Designing a minibinder against a HicB antitoxin

The starting design is an 84-residue minibinder that sits against its target with a strand, a loop and a helix. The target is a HicB family antitoxin from a type II toxin-antitoxin system in Hyphomicrobiales.

Target sequence: MFYRYFATLQDDPDGGIIVTFDDVPEAITAGETREEALSNAREALALALRGILQAGRSLPQPVSSAGVPVALDADVAAKLALISAFRDSGITKSELARQLGKSENEARRLLDPDHPSKIGPLQDALRALGMEIEVAVRRAA

Starting design: RRRRRRRGITIALFILLKGLSPRTREILFEKAFETALDLLEEEGVDPEDYAEELYEELEELFEQGEFEGFEFEVVVEEDDDDDQ

The predicted pose of the binder on its target:
Amino acid sequence: MFYRYFATLQDDPDGGIIVTFDDVPEAITAGETREEALSNAREALALALRGILQAGRSLPQPVSSAGVPVALDADVAAKLALISAFRDSGITKSELARQLGKSENEARRLLDPDHPSKIGPLQDALRALGMEIEVAVRRAA
Amino acid sequence: RRRRRRRGITIALFILLKGLSPRTREILFEKAFETALDLLEEEGVDPEDYAEELYEELEELFEQGEFEGFEFEVVVEEDDDDDQ
């Protein structure tokens, strides 16, 4: 799964650019320039996907390709992927901690969408759940 | 309608207001309000029943300055499936 969603940028003749995502209607922002609008889009997208997970919902699948591609920061995407994979696994936080050789508090922080984690621990936890990260680099829109 | 259930419906928006002119904030507000009404309708709620309250709550949050999330909760009575 790619953590990339397409943003619709709507220019207003009287100023500003409104940003929406067909696949994530909960995410809305704007910018005064295209550069600012896309920067804000990345942040708004990350906020919305975290909030969706915190509400106990599954992440929306990125099915639309209409508009401008917006990619999450790699550590943000890995965190969201880990939380999703953990839920799908059905194991407990205690079992994940045991598989990683970590305390339950350490596992709780890895699974906390609001706690920043380094990419290495996130990759280790994903591997424990039978998942691997693949990285793609594309030219920015 | 004696067998009605009550349930809470929550819609959420995640709105970033960072660095926006007053005009752009006004346009964003109208888009956010329209989107919130659409989300209510998707949940099976008649948006006209809650439009005024939704508008006032969203307006108040926009007046407070920067914020990152907006949640609006509705309590509705629903028919059970066996009531249909």

The binder's first strand pairs with the target's backbone at Glu26, Ile28 and Thr29, while the binder's Phe14 and Leu16 reach over to a target helix. In the following loop, the binder's Lys18 forms a salt bridge with the target's Glu43, and its Ser21 hydrogen bonds to the target's Glu32. The binder's first helix then lies across the target's strands, covering Ile18 and Ile28.

All the structures and effects described here are computed predictions, and none has been measured. Each step changes the binder and compares it with the best design so far, the current lead.

Do F14Y and F72M together compromise recognition of the target? No, predicted recognition is about the same, and the starting design remains the current lead. Like phenylalanine, the binder's Tyr14 rests on the target's Glu26, Leu47, Ala48 and Gly51 and keeps the backbone pairing, so there seems to be room for a hydroxyl. Position 72, on the binder's second strand, has no lasting contact with the target in either form.

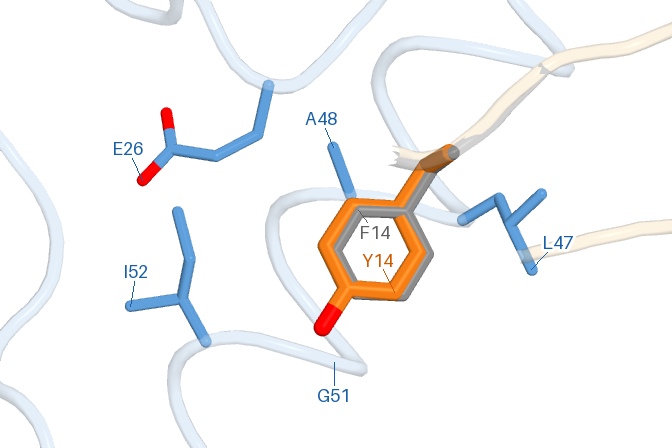
F14Y beside the target's Glu26, Leu47, Ala48 and Gly51, with the old side chain gray, the new one orange and the target's residues blue. The close-ups each come from a single predicted structure, whose polar contacts are dashed; the text counts only contacts that most of the models share.

Following L13V, how does the binder compare with the current lead? It is predicted to bind comparably, and the change is set aside. Leu13, on the binder's first strand, touches the target's Glu26 and Ile28, whereas the shorter valine reaches only Ile28. The side-chain contact with Glu26 appears to be dispensable.

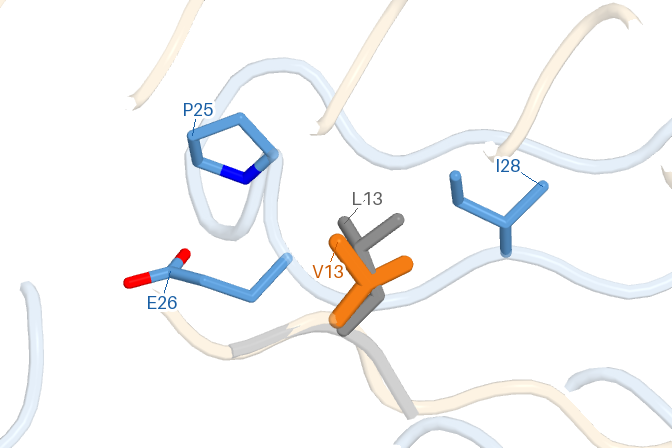
L13V with the target's Pro25, Glu26 and Ile28.

If the binder carried L16Y, would its binding get stronger? No, modelled binding stays about the same, so leucine remains. The binder's Tyr16 preserves the backbone hydrogen bonds to the target's Ile28 and Thr29, still leans on Asn40 and Glu43, and adds Ala44. Meanwhile the binder's helix loses touch with the target's Gly16 and Thr20. The ring fits, with no evident net benefit.

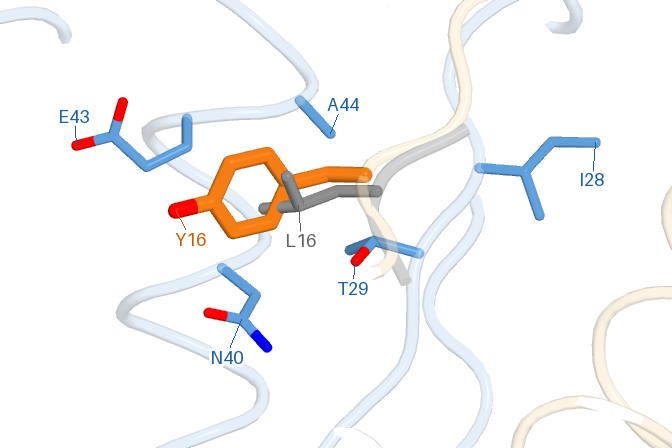
L16Y among the target's Ile28, Thr29, Asn40, Glu43 and Ala44.

Suppose L16H and S21Y are introduced together. Is binding predicted to drop? Yes, it is, and neither change is kept. The binder's His16 loses the backbone pairing with the target's Ile28 and the packing against Glu43. In the binder's loop, Tyr21 keeps a backbone hydrogen bond to the target's Glu32 but only rests against it where serine's small hydroxyl made a bond. Either change could be responsible.

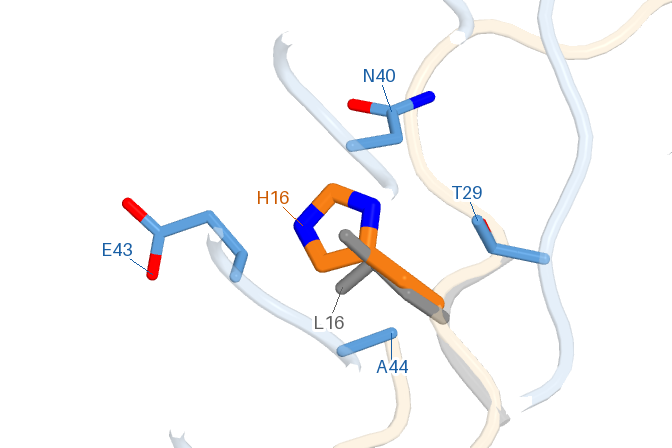
L16H with the target's Thr29, Asn40, Glu43 and Ala44.

Does I15V compromise recognition? No, predicted recognition improves, and this design becomes the current lead. Ile15 on the binder's first strand only grazes the target's Ile28, while valine settles against it. Both side chains are branched near the backbone and suit a strand, so losing a methyl group may simply allow a closer fit.

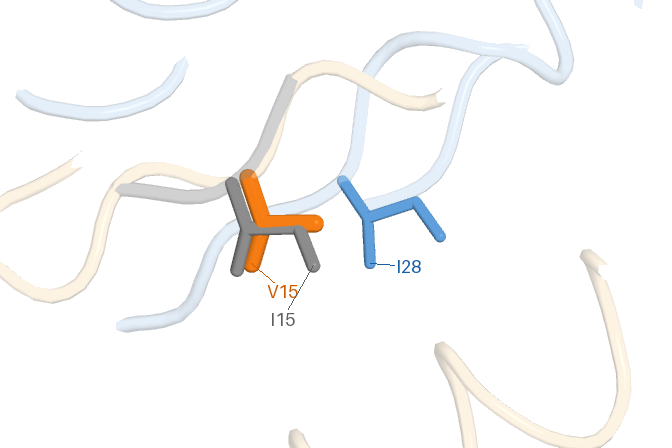
I15V next to the target's Ile28.

With L16V and G19H added, how does the binder compare? It is predicted to bind better, and both changes join I15V in the current lead. The binder's Val16 covers the target's Asn40, Glu43 and Ala44, as leucine does in the previous lead, and keeps the backbone bond to Thr29 while giving up the one to Ile28. His19 in the binder's loop, like glycine, only brushes the target's Glu32 and Glu36.

Elsewhere, the binder's Leu13 picks up the target's Ile28, and its Leu28 picks up Ala30. The gain may come from snugger seating overall, but it cannot be assigned to either change alone.

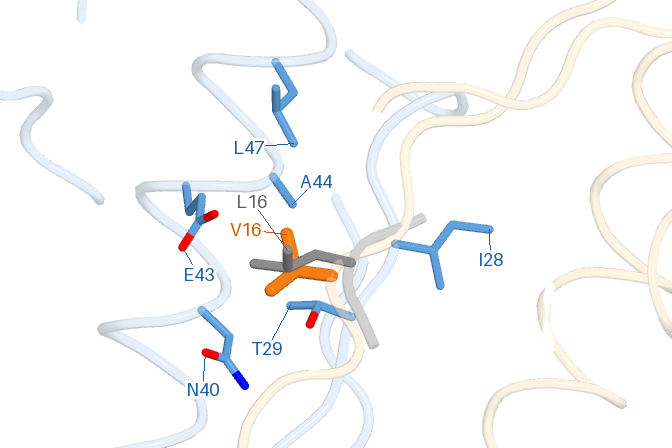
L16V among the target's Ile28, Thr29, Asn40, Glu43, Ala44 and Leu47.

Would T24K make binding stronger? No, it is predicted to weaken sharply, so threonine stays. Thr24, early in the binder's helix, nestles against the target's Glu32 and hydrogen bonds to it. Lysine makes a salt bridge there instead and spreads onto the target's Gly15 and Gly16. However, the binder's Lys18 loses its backbone hydrogen bond to the target's Asn40, and its Lys31 leaves the target's Ile18. A long side chain here probably unsettles the fit more than a charge pair can repay.

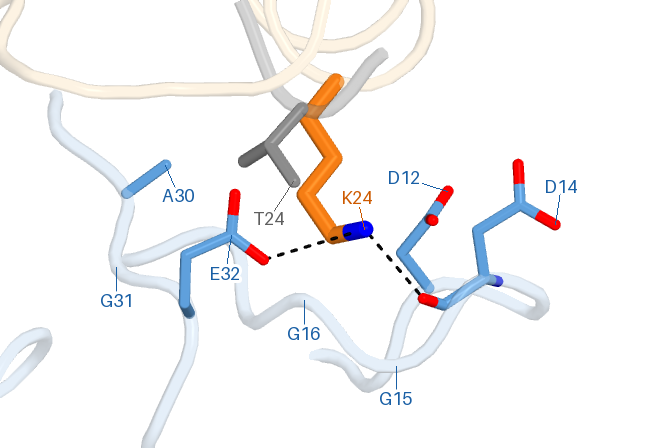
T24K with the target's Asp12, Asp14, Gly15, Gly16 and Glu32.

Assume V16L and K31I are made together. Is binding expected to fall? Yes, by a large margin, and both are discarded. The binder's Leu16 recovers the backbone pairing with the target's Ile28. In the binder's helix, Lys31 lies across the target's Ile18 and Thr20, whereas isoleucine keeps Ile18 and trades Thr20 for Ile28.

The binder's Arg23 and Thr35 find new partners, but its Leu13 comes away from the target's Glu26 and Ile28, and its Lys18 loses the bond to Asn40. This suggests a shift in seating, though the two changes cannot be separated.

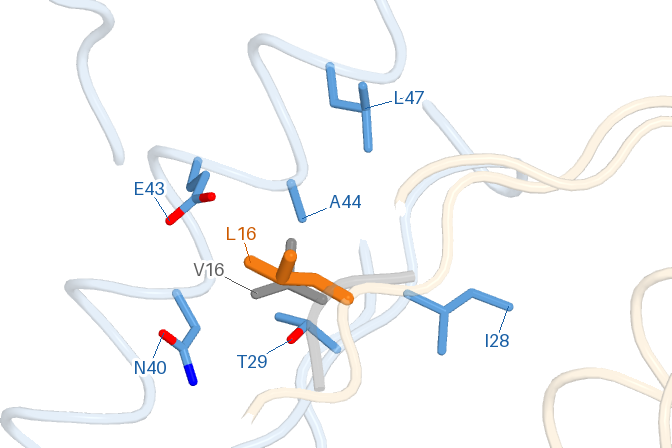
V16L with the target's Ile28, Thr29, Asn40, Glu43, Ala44 and Leu47.

Do R23K and T24K together compromise recognition? Yes, predicted recognition is badly compromised, and the current lead stands. Arg23 in the binder's helix forms a salt bridge with the target's Asp14, while Lys23 merely touches it. The binder's Lys24 again replaces threonine's hydrogen bond to the target's Glu32 with a salt bridge. Since T24K alone produces a large predicted loss, this step says little about position 23.

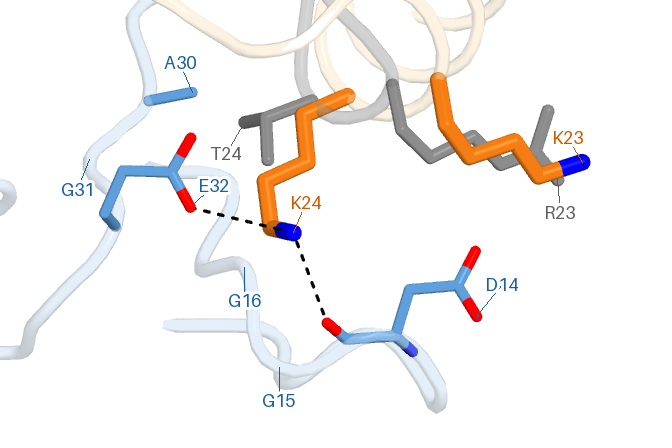
T24K and R23K near the target's Asp14, Gly15, Gly16 and Glu32.

Following D38N, how does the binder compare with the current lead? Its computed binding is comparable, and the change is not adopted. Position 38 is on the binder's first helix, but neither aspartate nor asparagine holds a contact with the target, which likely explains why removing the charge matters so little.

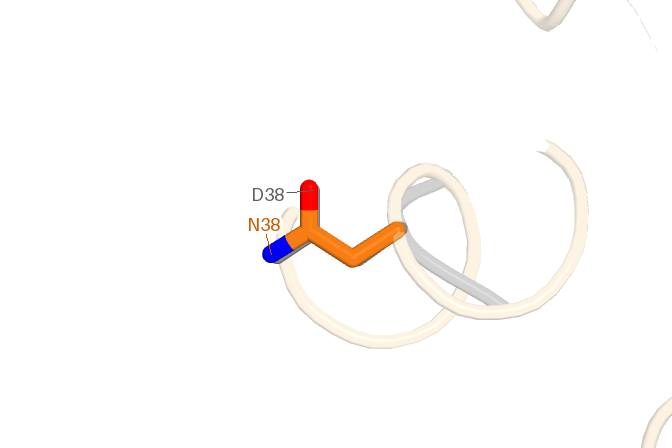
D38N, with no target residue close enough to be drawn.

If the binder carried V16L and R23K, would it bind more strongly? No, it is predicted to bind more weakly, so neither is carried forward. The binder's Leu16 regains its backbone bond to the target's Ile28, but Lys23 again lacks the salt bridge to the target's Asp14. The binder's Lys18 also goes from hydrogen bonding with the target's Asn40 to simply touching it. Arginine's broad, forked tip may engage the aspartate better than lysine can, although V16L could also account for the loss.

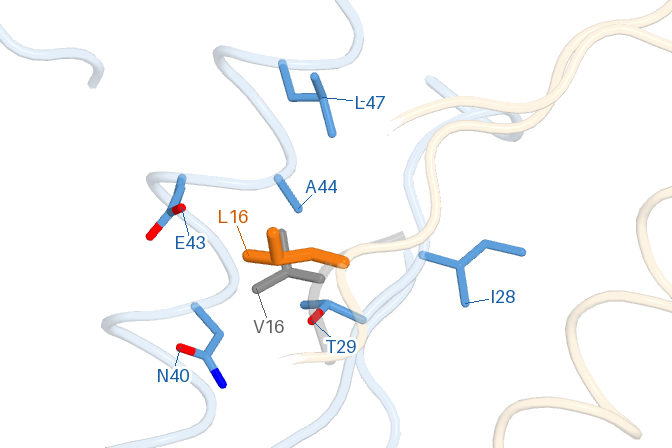
V16L beside the target's Ile28, Thr29, Asn40, Glu43 and Ala44.

Suppose A12V is introduced. Is binding predicted to drop? Yes, it drops, and alanine is retained. Ala12 on the binder's first strand hardly reaches the target's Glu26, while valine presses against it. Putting a wholly nonpolar branch against a charged side chain may hinder its hydration and offer little in return.

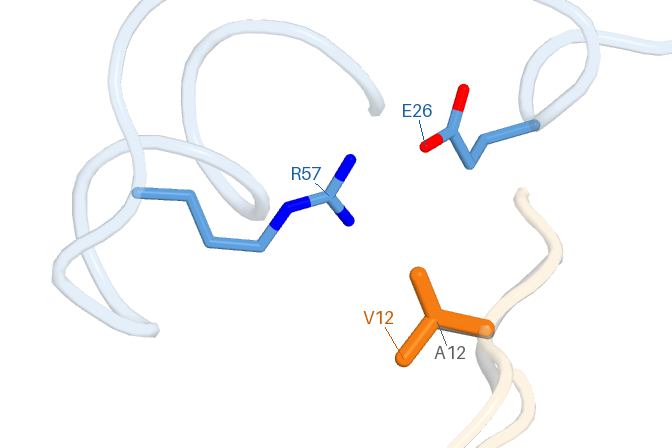
A12V with the target's Glu26 and Arg57.

Does pairing V16L with T24K compromise recognition? Yes, the predicted loss is large, and the pair is dropped. The binder's Leu16 restores pairing with the target's Ile28 but leaves Ala44. This time the binder's Lys24 abandons the target's Glu32, reaching to a salt bridge with Asp12 and a hydrogen bond with the backbone of Gly15. The binder's Leu13, Lys18 and Leu20 all lose contacts. Lysine at position 24 fares poorly whichever acid it finds, which points to a problem of fit.

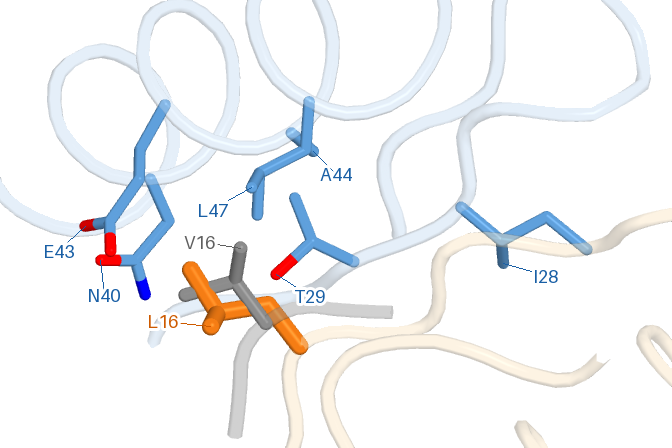
V16L near the target's Ile28, Thr29, Asn40, Glu43 and Leu47.

After G69L, how does the binder compare? It is expected to bind about as well, and the current lead is unchanged. Neither glycine nor leucine in this binder loop stays in contact with the target. The neighbouring Glu68 comes close to the target's Glu43, a meeting of like charges, and the binder's Thr24 gains the target's Gly16, with no clear net effect.

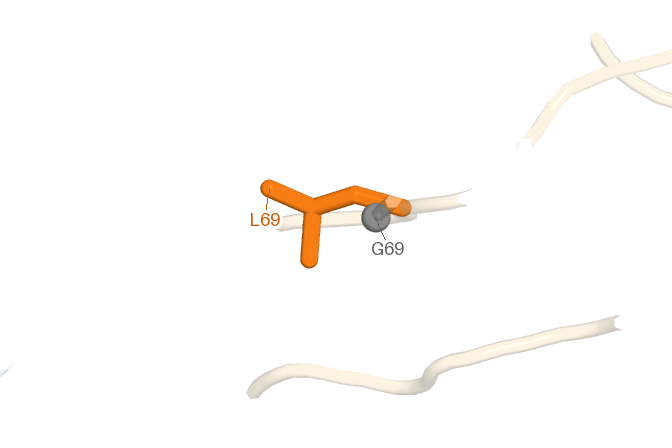
G69L, with no target residue near enough to be shown.

Would A12T and F14Y together strengthen binding? No, predicted binding stays level, and they are not kept. The binder's Tyr14 again reproduces phenylalanine's contacts, and Thr12, like alanine, only skims the target's Glu26. Several other binder side chains gain or lose touch with the target's Ile28. Threonine is about the size of valine, so its tolerance here hints that polarity matters more than bulk at position 12, though it is only tried alongside F14Y.

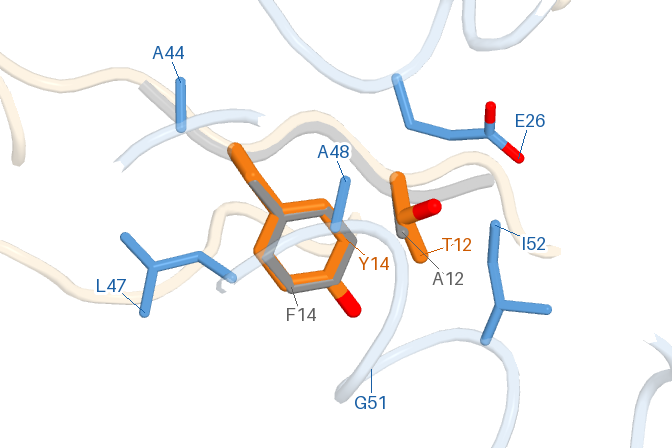
F14Y and A12T with the target's Glu26, Leu47, Ala48 and Gly51.

Assume H19I is made. Is binding predicted to fall? Yes, it falls, so histidine stays. His19 in the binder's loop lightly touches the target's Glu32 and Glu36, and isoleucine brushes only Glu36. Such faint contacts do not explain the result. The effect may be indirect, with a branched residue reshaping the loop: the binder's Lys18 loses its bond to the target's Asn40 and its Leu28 leaves the target's Ile18, even as Arg23 and Thr24 gain contacts.

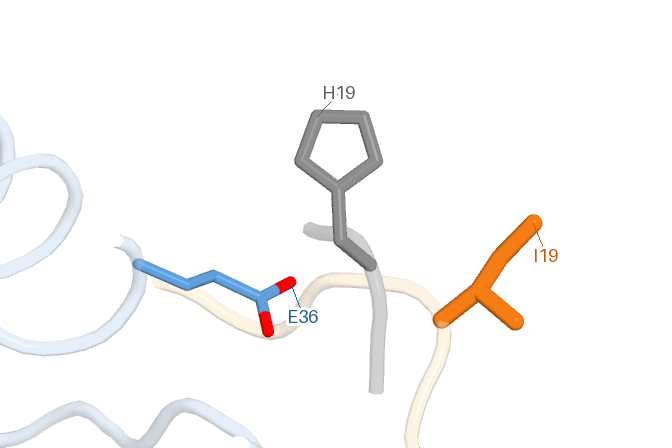
H19I beside the target's Glu36.

Does L28K compromise recognition? Yes, predicted recognition is severely compromised, and leucine is kept. Leu28 in the binder's helix sits on the target's Ile18, Ile28, Thr29 and Ala30. With lysine, the prediction cannot place the binder reliably, so there are no new contacts to interpret. The likely cause is the cost of burying a charge on this largely hydrophobic patch.

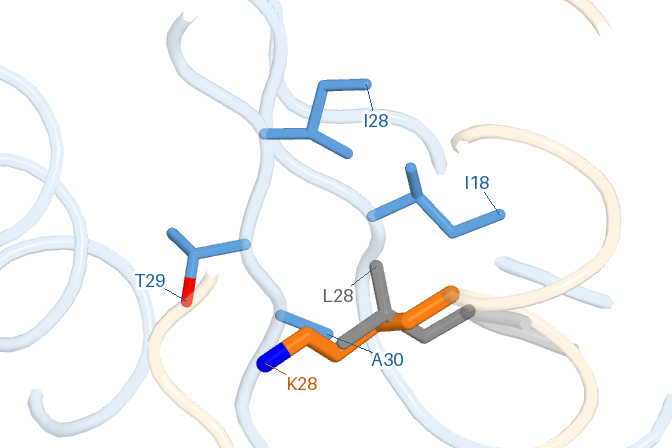
L28K with the target's Ile18, Ile28, Thr29 and Ala30.

The best design overall carries I15V, L16V and G19H. It is predicted to bind better than the starting design, and its interface is modelled with confidence.

Final design: RRRRRRRGITIALFVVLKHLSPRTREILFEKAFETALDLLEEEGVDPEDYAEELYEELEELFEQGEFEGFEFEVVVEEDDDDDQ

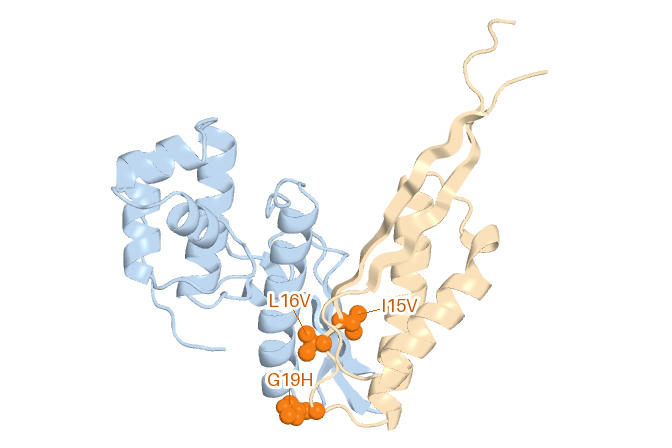
The whole final complex, with the target pale blue, the binder pale orange and the side chains that differ from the start as orange spheres.

For this target, the predictions favor a binder strand paired along the target's Glu26 to Thr29, with a helix covering the hydrophobic patch around its Ile18 and Ile28. On the binder's strand, position 14 suits an aromatic ring, phenylalanine or tyrosine, facing the target's Leu47, Ala48 and Gly51. Position 13 accepts leucine or valine. Valine is favored at 15, although its contact with Ile28 is not consistently seen, and valine at 16 is favored together with histidine at 19.

On the binder's helix, the predictions favor hydrophobic leucine at 28 and compact, hydrogen-bonding threonine at 24, which joins Ser21 in holding the target's Glu32. The best design also keeps the binder's Lys18 paired with the target's Glu43, Arg23 with Asp14, and Lys31 across Ile18 and Thr20, though none of these, nor Ser21, is tested alone. Binder positions 38, 69 and 72 lie off the interface and show little effect from the changes tried.

The predictions argue most strongly against lysine at binder positions 24 and 28, and also against valine at 12 and isoleucine at 19. A new salt bridge or extra contact is favored only if the rest of the binder still sits well.